The target is uL22, a protein of the bacterial large ribosomal subunit. The site is a helical surface, part acidic and part hydrophobic, bordered by loops and a short stretch of strand. Every structure and binding outcome described here is a computational estimate, and none has been measured.

Target sequence: MEAKAIEKYIRISPRKVKYVIDIVKKKPVEEAIGILSLTPNRAAVYVKKAIQSASANATENFKEYKVAEDDLVIKEIYVNEGPTLKRFKPRARGRADRVLKRTSHITVLVSDENKKNLVKKGKKSNVKNKQSKKEAKV

Starting binder, a 77-residue minibinder: DEEEREEKIRRIKRIIRRLIYIAEQIISLIAAYIARRARRGKDDDETEAALRYIERLIRHYIRLFRKYLRKLIRALQ

Co-folded model of the target and the binder:
Amino acid sequence: MEAKAIEKYIRISPRKVKYVIDIVKKKPVEEAIGILSLTPNRAAVYVKKAIQSASANATENFKEYKVAEDDLVIKEIYVNEGPTLKRFKPRARGRADRVLKRTSHITVLVSDENKKNLVKKGKKSNVKNKQSKKEAKV
Amino acid sequence: DEEEREEKIRRIKRIIRRLIYIAEQIISLIAAYIARRARRGKDDDETEAALRYIERLIRHYIRLFRKYLRKLIRALQ
């Protein structure tokens, strides 16, 4: 039972995001959200949002199995570098410096460790083929 | 019936493991609080902010502990 979320084009450098990710990786979702809510930096807001999105996806995708946020654990969370943005910063009158602004993509994978046996093994029903493959790809 | 009892026991064990983990986090945070408070210059703004942050984390884990304690009580009924 796994669900994924990706927050793309976050205007925070991957290094700053990585620091926050390291605080919460492998932790239960509920614990992580509380920690991130108390962390006073911009990266924590986006990491929290990505985790909440993954948690909501898990609850929606597996609502017939009654997956609760309380039972979700962060299985994997990482950051990839996104496009670098070019910005101008005023310096002296008539001059502007070019400033490079890095962006990030945050990927979160959450799972229900207590209900991992709910994956259908050896399904023989005609209904299984499309739904199971789509959830595994997402 | 026997399978139902085994499932109940597994759930209780899981809750107890979670409670122990949370208690360990609280103990670790209390130790960090005491250590930070004992440093020279403990009255500066950086030290006060760090102590406040640790205190808020402790309160967060206490809330989690209460939640799992209620779950344990319900599971024993």

The binder's first helix presents Arg14, Arg18 and Tyr21 to target Asn114, Pro28 and the Lys27/Glu31 pair, respectively. Its second helix runs from target Leu38 and Ile35, past Gly34 and Glu31, to Glu30 and Asp70. Mutations always refer to the binder, and each variant is compared with the parent sequence, the best design up to that point.

With Y61A, the binder is predicted to bind the target far less readily. Tyr61, on the second helix, hydrogen-bonds to target Glu31 and packs against it. With alanine, no reliable binding mode emerges, which suggests that a methyl group is too little to support this part of the interface.

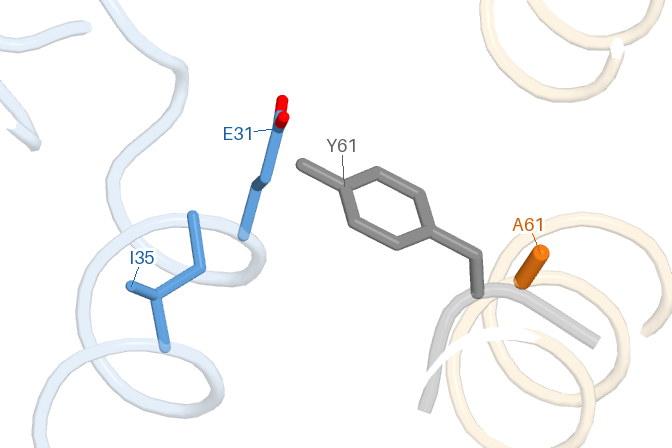
Y61A overlaid on the parent's pose near target Glu31 and Ile35, with the old side chain gray, the new one orange and target residues blue. The close-ups each come from a single predicted structure, whose polar contacts are dashed; the description keeps to bonds found in a majority of the models.

For R14F/T47A/H60L, predicted binding is enhanced, and this variant becomes the parent sequence. His60 hydrogen-bonded to the backbone of target Glu31 and touched Gly34, whereas leucine covers Gly34, Ile35 and Leu38, a natural match for an aliphatic side chain. Phe14 gives up arginine's hydrogen bond to target Asn114 but packs against both Glu113 and Asn114. Position 47 makes no steady contact either way, and binder Arg11 gains a salt bridge to target Asp71. The gain cannot be assigned to any one mutation.

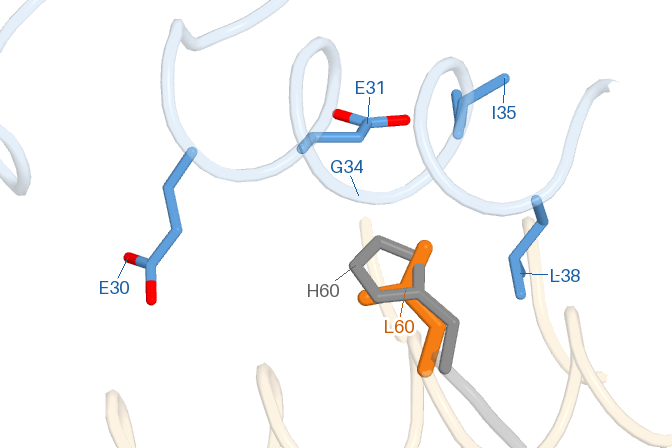
H60L beside target Glu31, Gly34, Ile35 and Leu38.

Under R56Q, the modelled interface is neither stronger nor weaker, so the parent stays. Glutamine rests on target Leu38 as arginine did, suggesting that this contact uses the side chain's methylene groups rather than its charge.

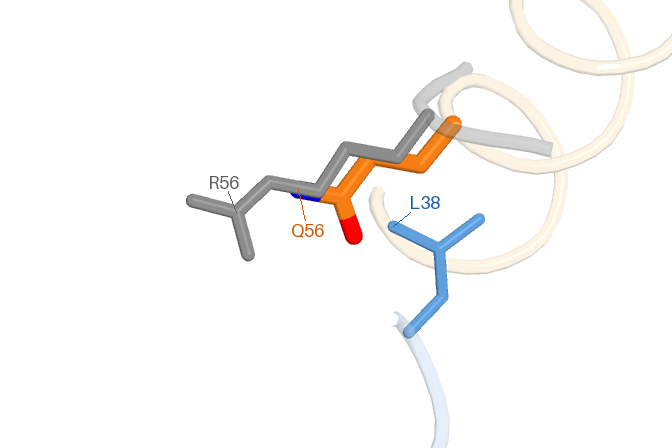
R56Q next to target Leu38.

Carrying Y53W, the binder is expected to bind much less readily. Tyr53 packs against target Leu38, while tryptophan hydrogen-bonds to that residue's backbone instead. Binder Arg11 and Phe14 also lose their packing on target Asn114. The larger ring may fit poorly enough to disturb the far end of the interface.

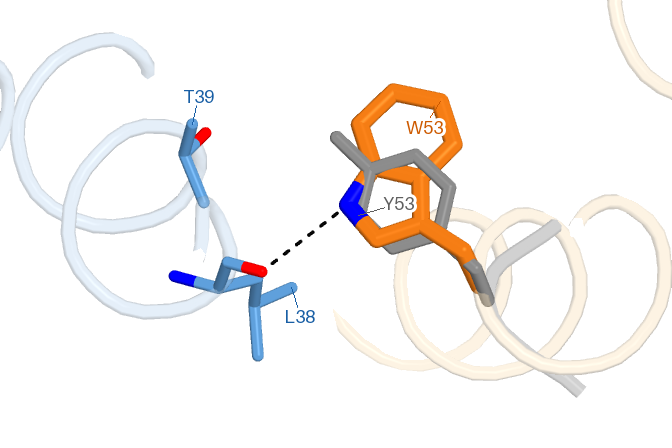
Y53W with target Leu38 and Thr39.

In the Y21W mutant, predicted binding is greatly diminished. Tyr21, on the first helix, hydrogen-bonds to both Lys27 and Glu31 of the target, and packs on Glu31. Tryptophan only grazes them. A hydroxyl can both accept and donate hydrogen bonds, which probably suits this oppositely charged pair better than an indole, which is only a conventional donor.

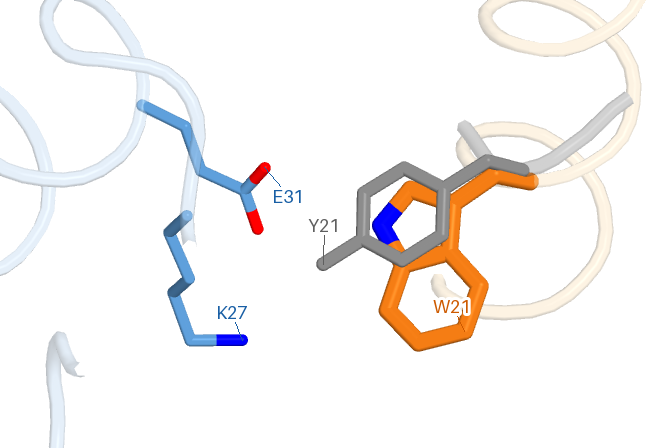
Y21W with target Lys27 and Glu31.

R18W/L60F/Y61K makes the computed interface far weaker. Trp18 packs on target Lys27 and Pro28 but forfeits arginine's salt bridge to Glu113. Phe60 touches target Glu31 and no longer Ile35. Lys61 forms a salt bridge with target Glu31, yet sits near the like charge of Lys27, and binder Tyr21 loses its hold on Glu31. Any of these changes could contribute, and the new salt bridge evidently does not compensate.

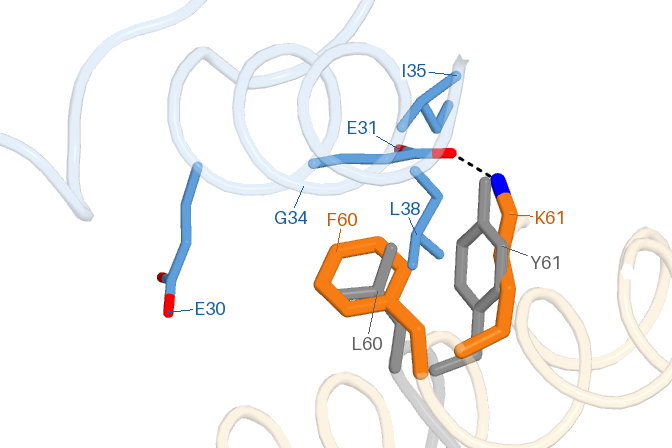
L60F and Y61K among target Glu30, Glu31, Gly34, Ile35 and Leu38.

With I22Y, the binder is predicted to bind more readily, and the mutation is carried forward. Ile22 had no steady target contact, but the longer tyrosine reaches target Glu31 and packs against it. On the second helix, binder Tyr68 now hydrogen-bonds to target Glu30 and takes over packing there from Lys67. The benefit plausibly comes from fuller coverage of both glutamates.

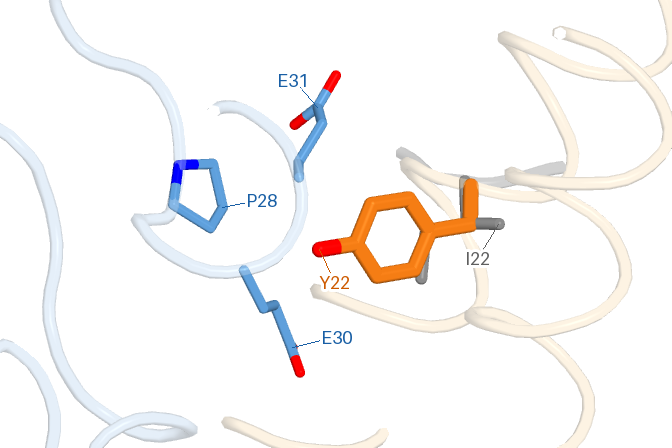
I22Y near target Pro28, Glu30 and Glu31.

When R56Q is made in this new parent, predicted binding is preserved. Both side chains again lie against target Leu38, and arginine is retained.

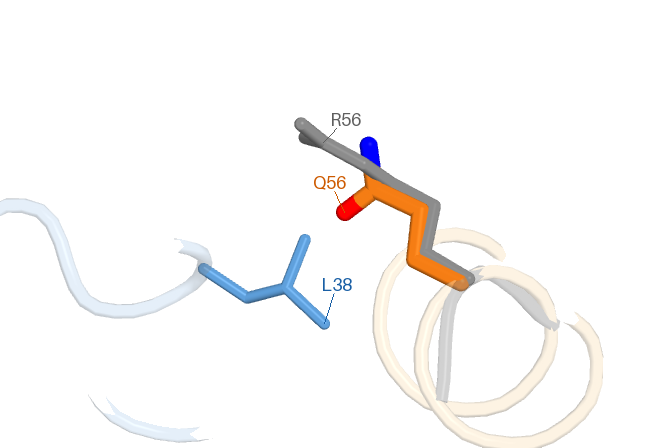
R56Q at target Leu38, with the parent overlaid on the variant's pose.

Under R11H/F14L/L60I, the modelled interface becomes weaker. His11, like arginine, only brushes target Asn114, and Leu14 packs on Glu113 as well as Asn114. Ile60 keeps target Gly34 and Leu38 but misses Ile35, while binder Tyr68 loses its packing on Glu30. Isoleucine's branching close to the backbone may limit its reach, though that mutation is not tested alone.

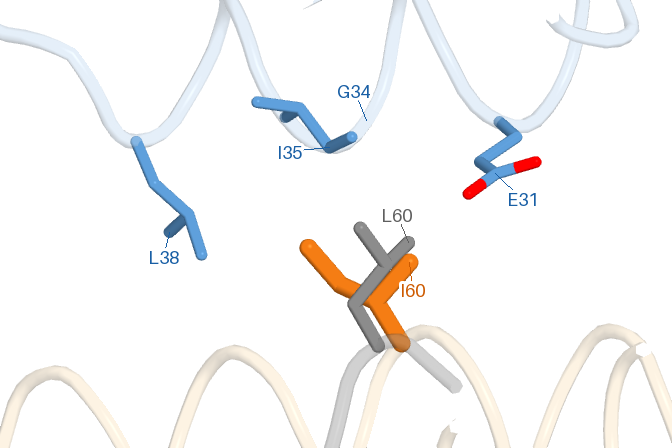
L60I with target Glu31, Gly34, Ile35 and Leu38.

Bearing D1H, the binder is expected to bind as before, and the parent is unchanged. Neither residue at this amino-terminal position makes steady contact with the target.

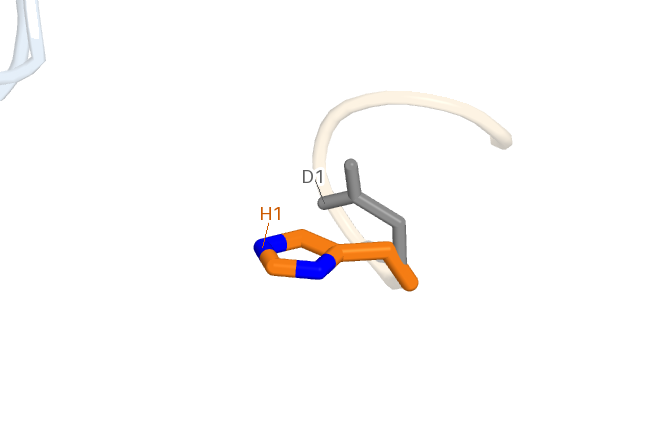
D1H, with the parent overlaid on the variant's pose and no target residue close enough to draw.

For R10E/F14Y/Y22H, predicted binding is sharply diminished. Glu10 loses arginine's faint contact with target Asn114, and Tyr14 merely skims Asp70, Asp71 and Asn114, where phenylalanine packed on Asn114. His22 makes no steady contact with target Glu31, and binder Tyr68 lets go of Glu30. The contacts that arrived with Tyr22 are thus undone, which probably explains part of the loss.

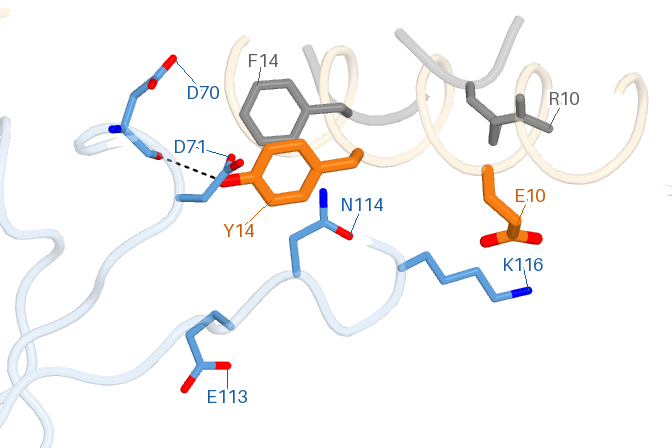
F14Y and R10E near target Asp70, Asp71, Glu113 and Asn114.

R11E/F14Y/K67F leaves the computed interface weaker. Glu11 makes no steady contact, but here Tyr14 does pack on target Glu113 and Asn114, so its hydroxyl need not prevent packing. Phe67 rests on target Asp70 in place of lysine's salt bridges to Glu30 and Asp70, and binder Leu64 and Tyr68 also lose Glu30. Removing a positive charge from between two carboxylates is a likely cost, although the three mutations cannot be separated.

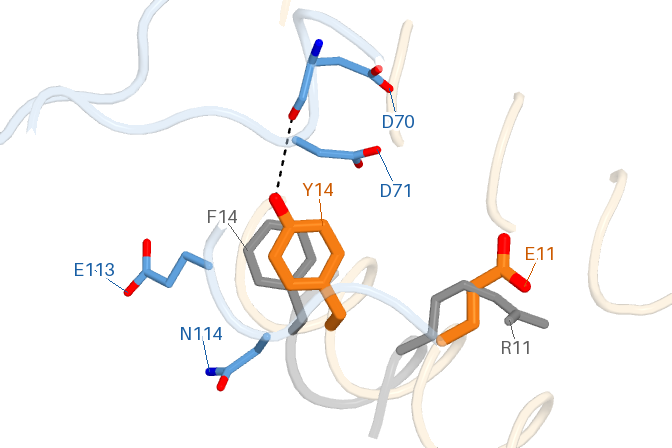
F14Y and R11E near target Asp70, Asp71, Glu113 and Asn114.

With Y61E, the binder is predicted to bind more readily, and this becomes the parent sequence. Glutamate still packs against target Glu31, but loses tyrosine's hydrogen bond and brings like charges together, so the local contacts do not explain the gain. Elsewhere, binder Tyr53 gains a hydrogen bond to target Thr39 and Leu57 regains packing on Ile35, perhaps because the helix seats better. Set beside alanine, the result suggests that position 61 needs some length, but not an aromatic ring.

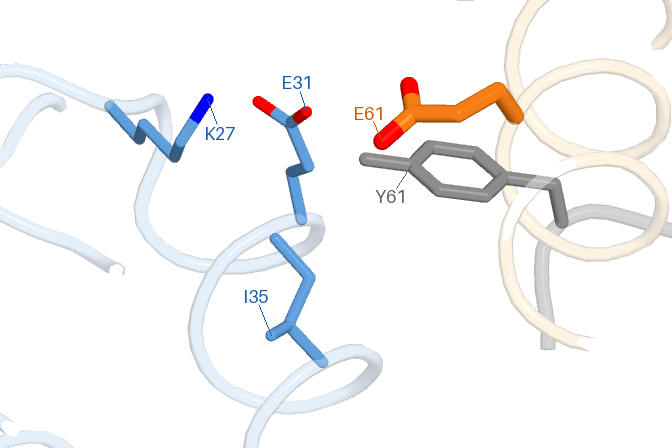
Y61E with target Lys27, Glu31 and Ile35.

In the E3K mutant, predicted binding is preserved, and the parent stands. Position 3, early in the first helix, has no steady target contact with either charge.

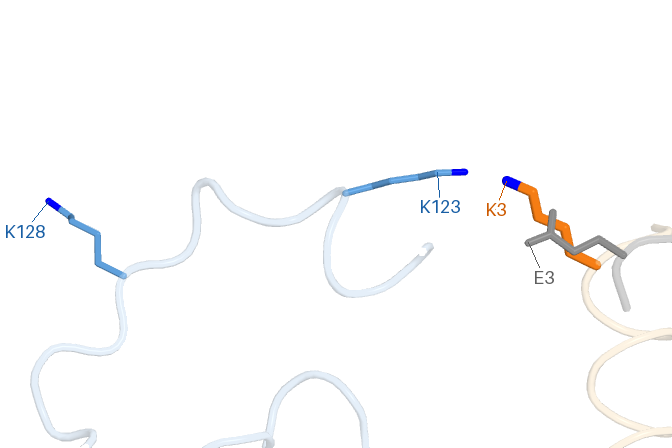
E3K with target Lys123 and Lys128.

Under E2R/E6D/Y22L, the modelled interface becomes much weaker. Positions 2 and 6 make no steady contact before or after. Leu22 packs on target Glu31, as tyrosine did, and on Ile35 too, but the binder shifts. Its Glu7 and Arg10 find the backbone of target Lys115 and Glu113, while Phe14 leaves Asp71 and Asn114, and Arg18 loses the Asp70 backbone. Tyr22 may help fix the pose, though the other two mutations could also be responsible.

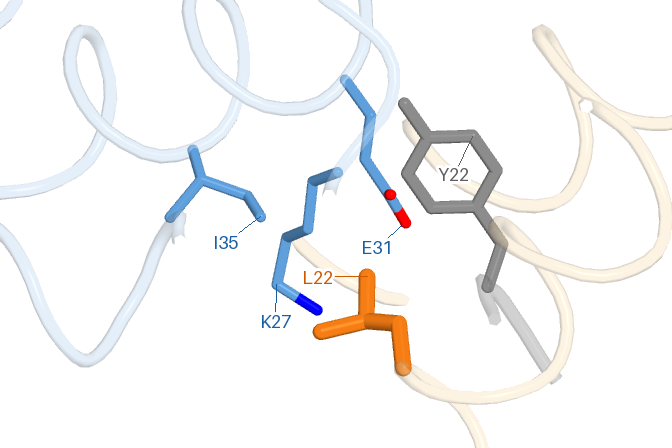
Y22L near target Lys27, Glu31 and Ile35, with the parent overlaid on the variant's pose.

Given L57V, the binder is expected to bind about as before, so leucine stays. Leu57 packs on target Ile35, whereas the shorter valine hardly reaches Ile35 or Leu38. New packing of binder Tyr53 on target Thr39 may offset that loss.

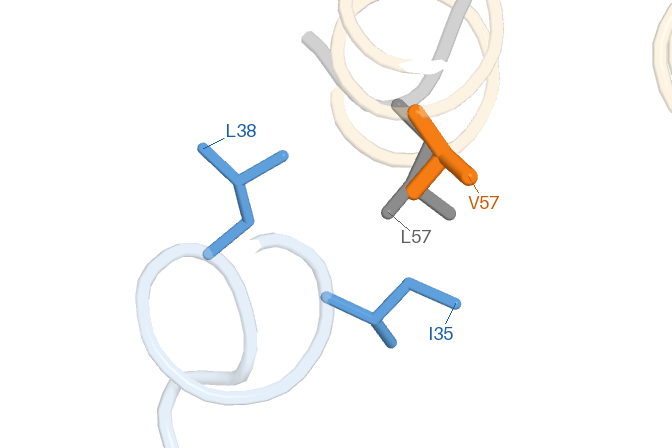
L57V with target Ile35 and Leu38.

The best design overall carries R14F/I22Y/T47A/H60L/Y61E. It is predicted to bind far better than the starting binder, with a confidently modelled interface.

Final binder: DEEEREEKIRRIKFIIRRLIYYAEQIISLIAAYIARRARRGKDDDEAEAALRYIERLIRLEIRLFRKYLRKLIRALQ

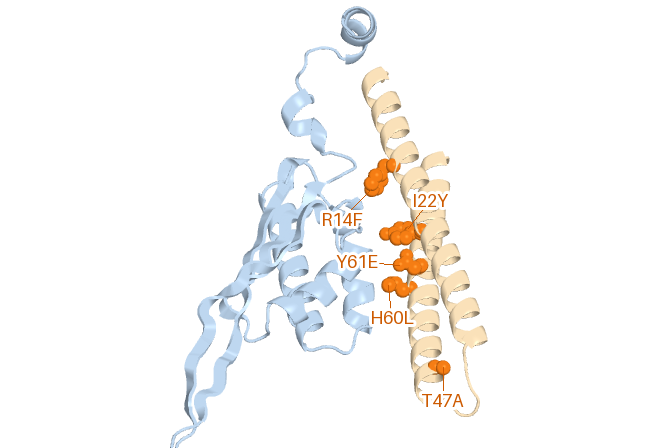
The final complex, with the target pale blue, the binder pale orange and side chains that differ from the start as orange spheres.

For this target, the predictions favor a binder that surrounds Glu31 and covers the hydrophobic patch beside it. Around that glutamate, they favor tyrosine at binder position 21, which also hydrogen-bonds to target Lys27, and a second tyrosine at 22. At 61, glutamate does better than tyrosine, and both do far better than alanine. Over target Gly34, Ile35 and Leu38, the favored design places Leu60, flanked by Tyr53 and by Leu57, where valine also serves. Binder Leu64 and Tyr68 cover target Glu30, Lys67 and Lys71 supply positive charge to the Glu30/Asp70 edge, and Phe14 and Arg18 hold the stretch from Asn114 to Pro28. Positions 1, 3 and 56 tolerate the substitutions tried.

The clearest things to avoid, by these predictions, are tryptophan at 21 or 53 and alanine at 61. Replacing Arg18, Tyr22, Leu60 or Lys67 in the improved designs, or changing Phe14, also looks unfavorable, though that evidence comes only from combined mutations.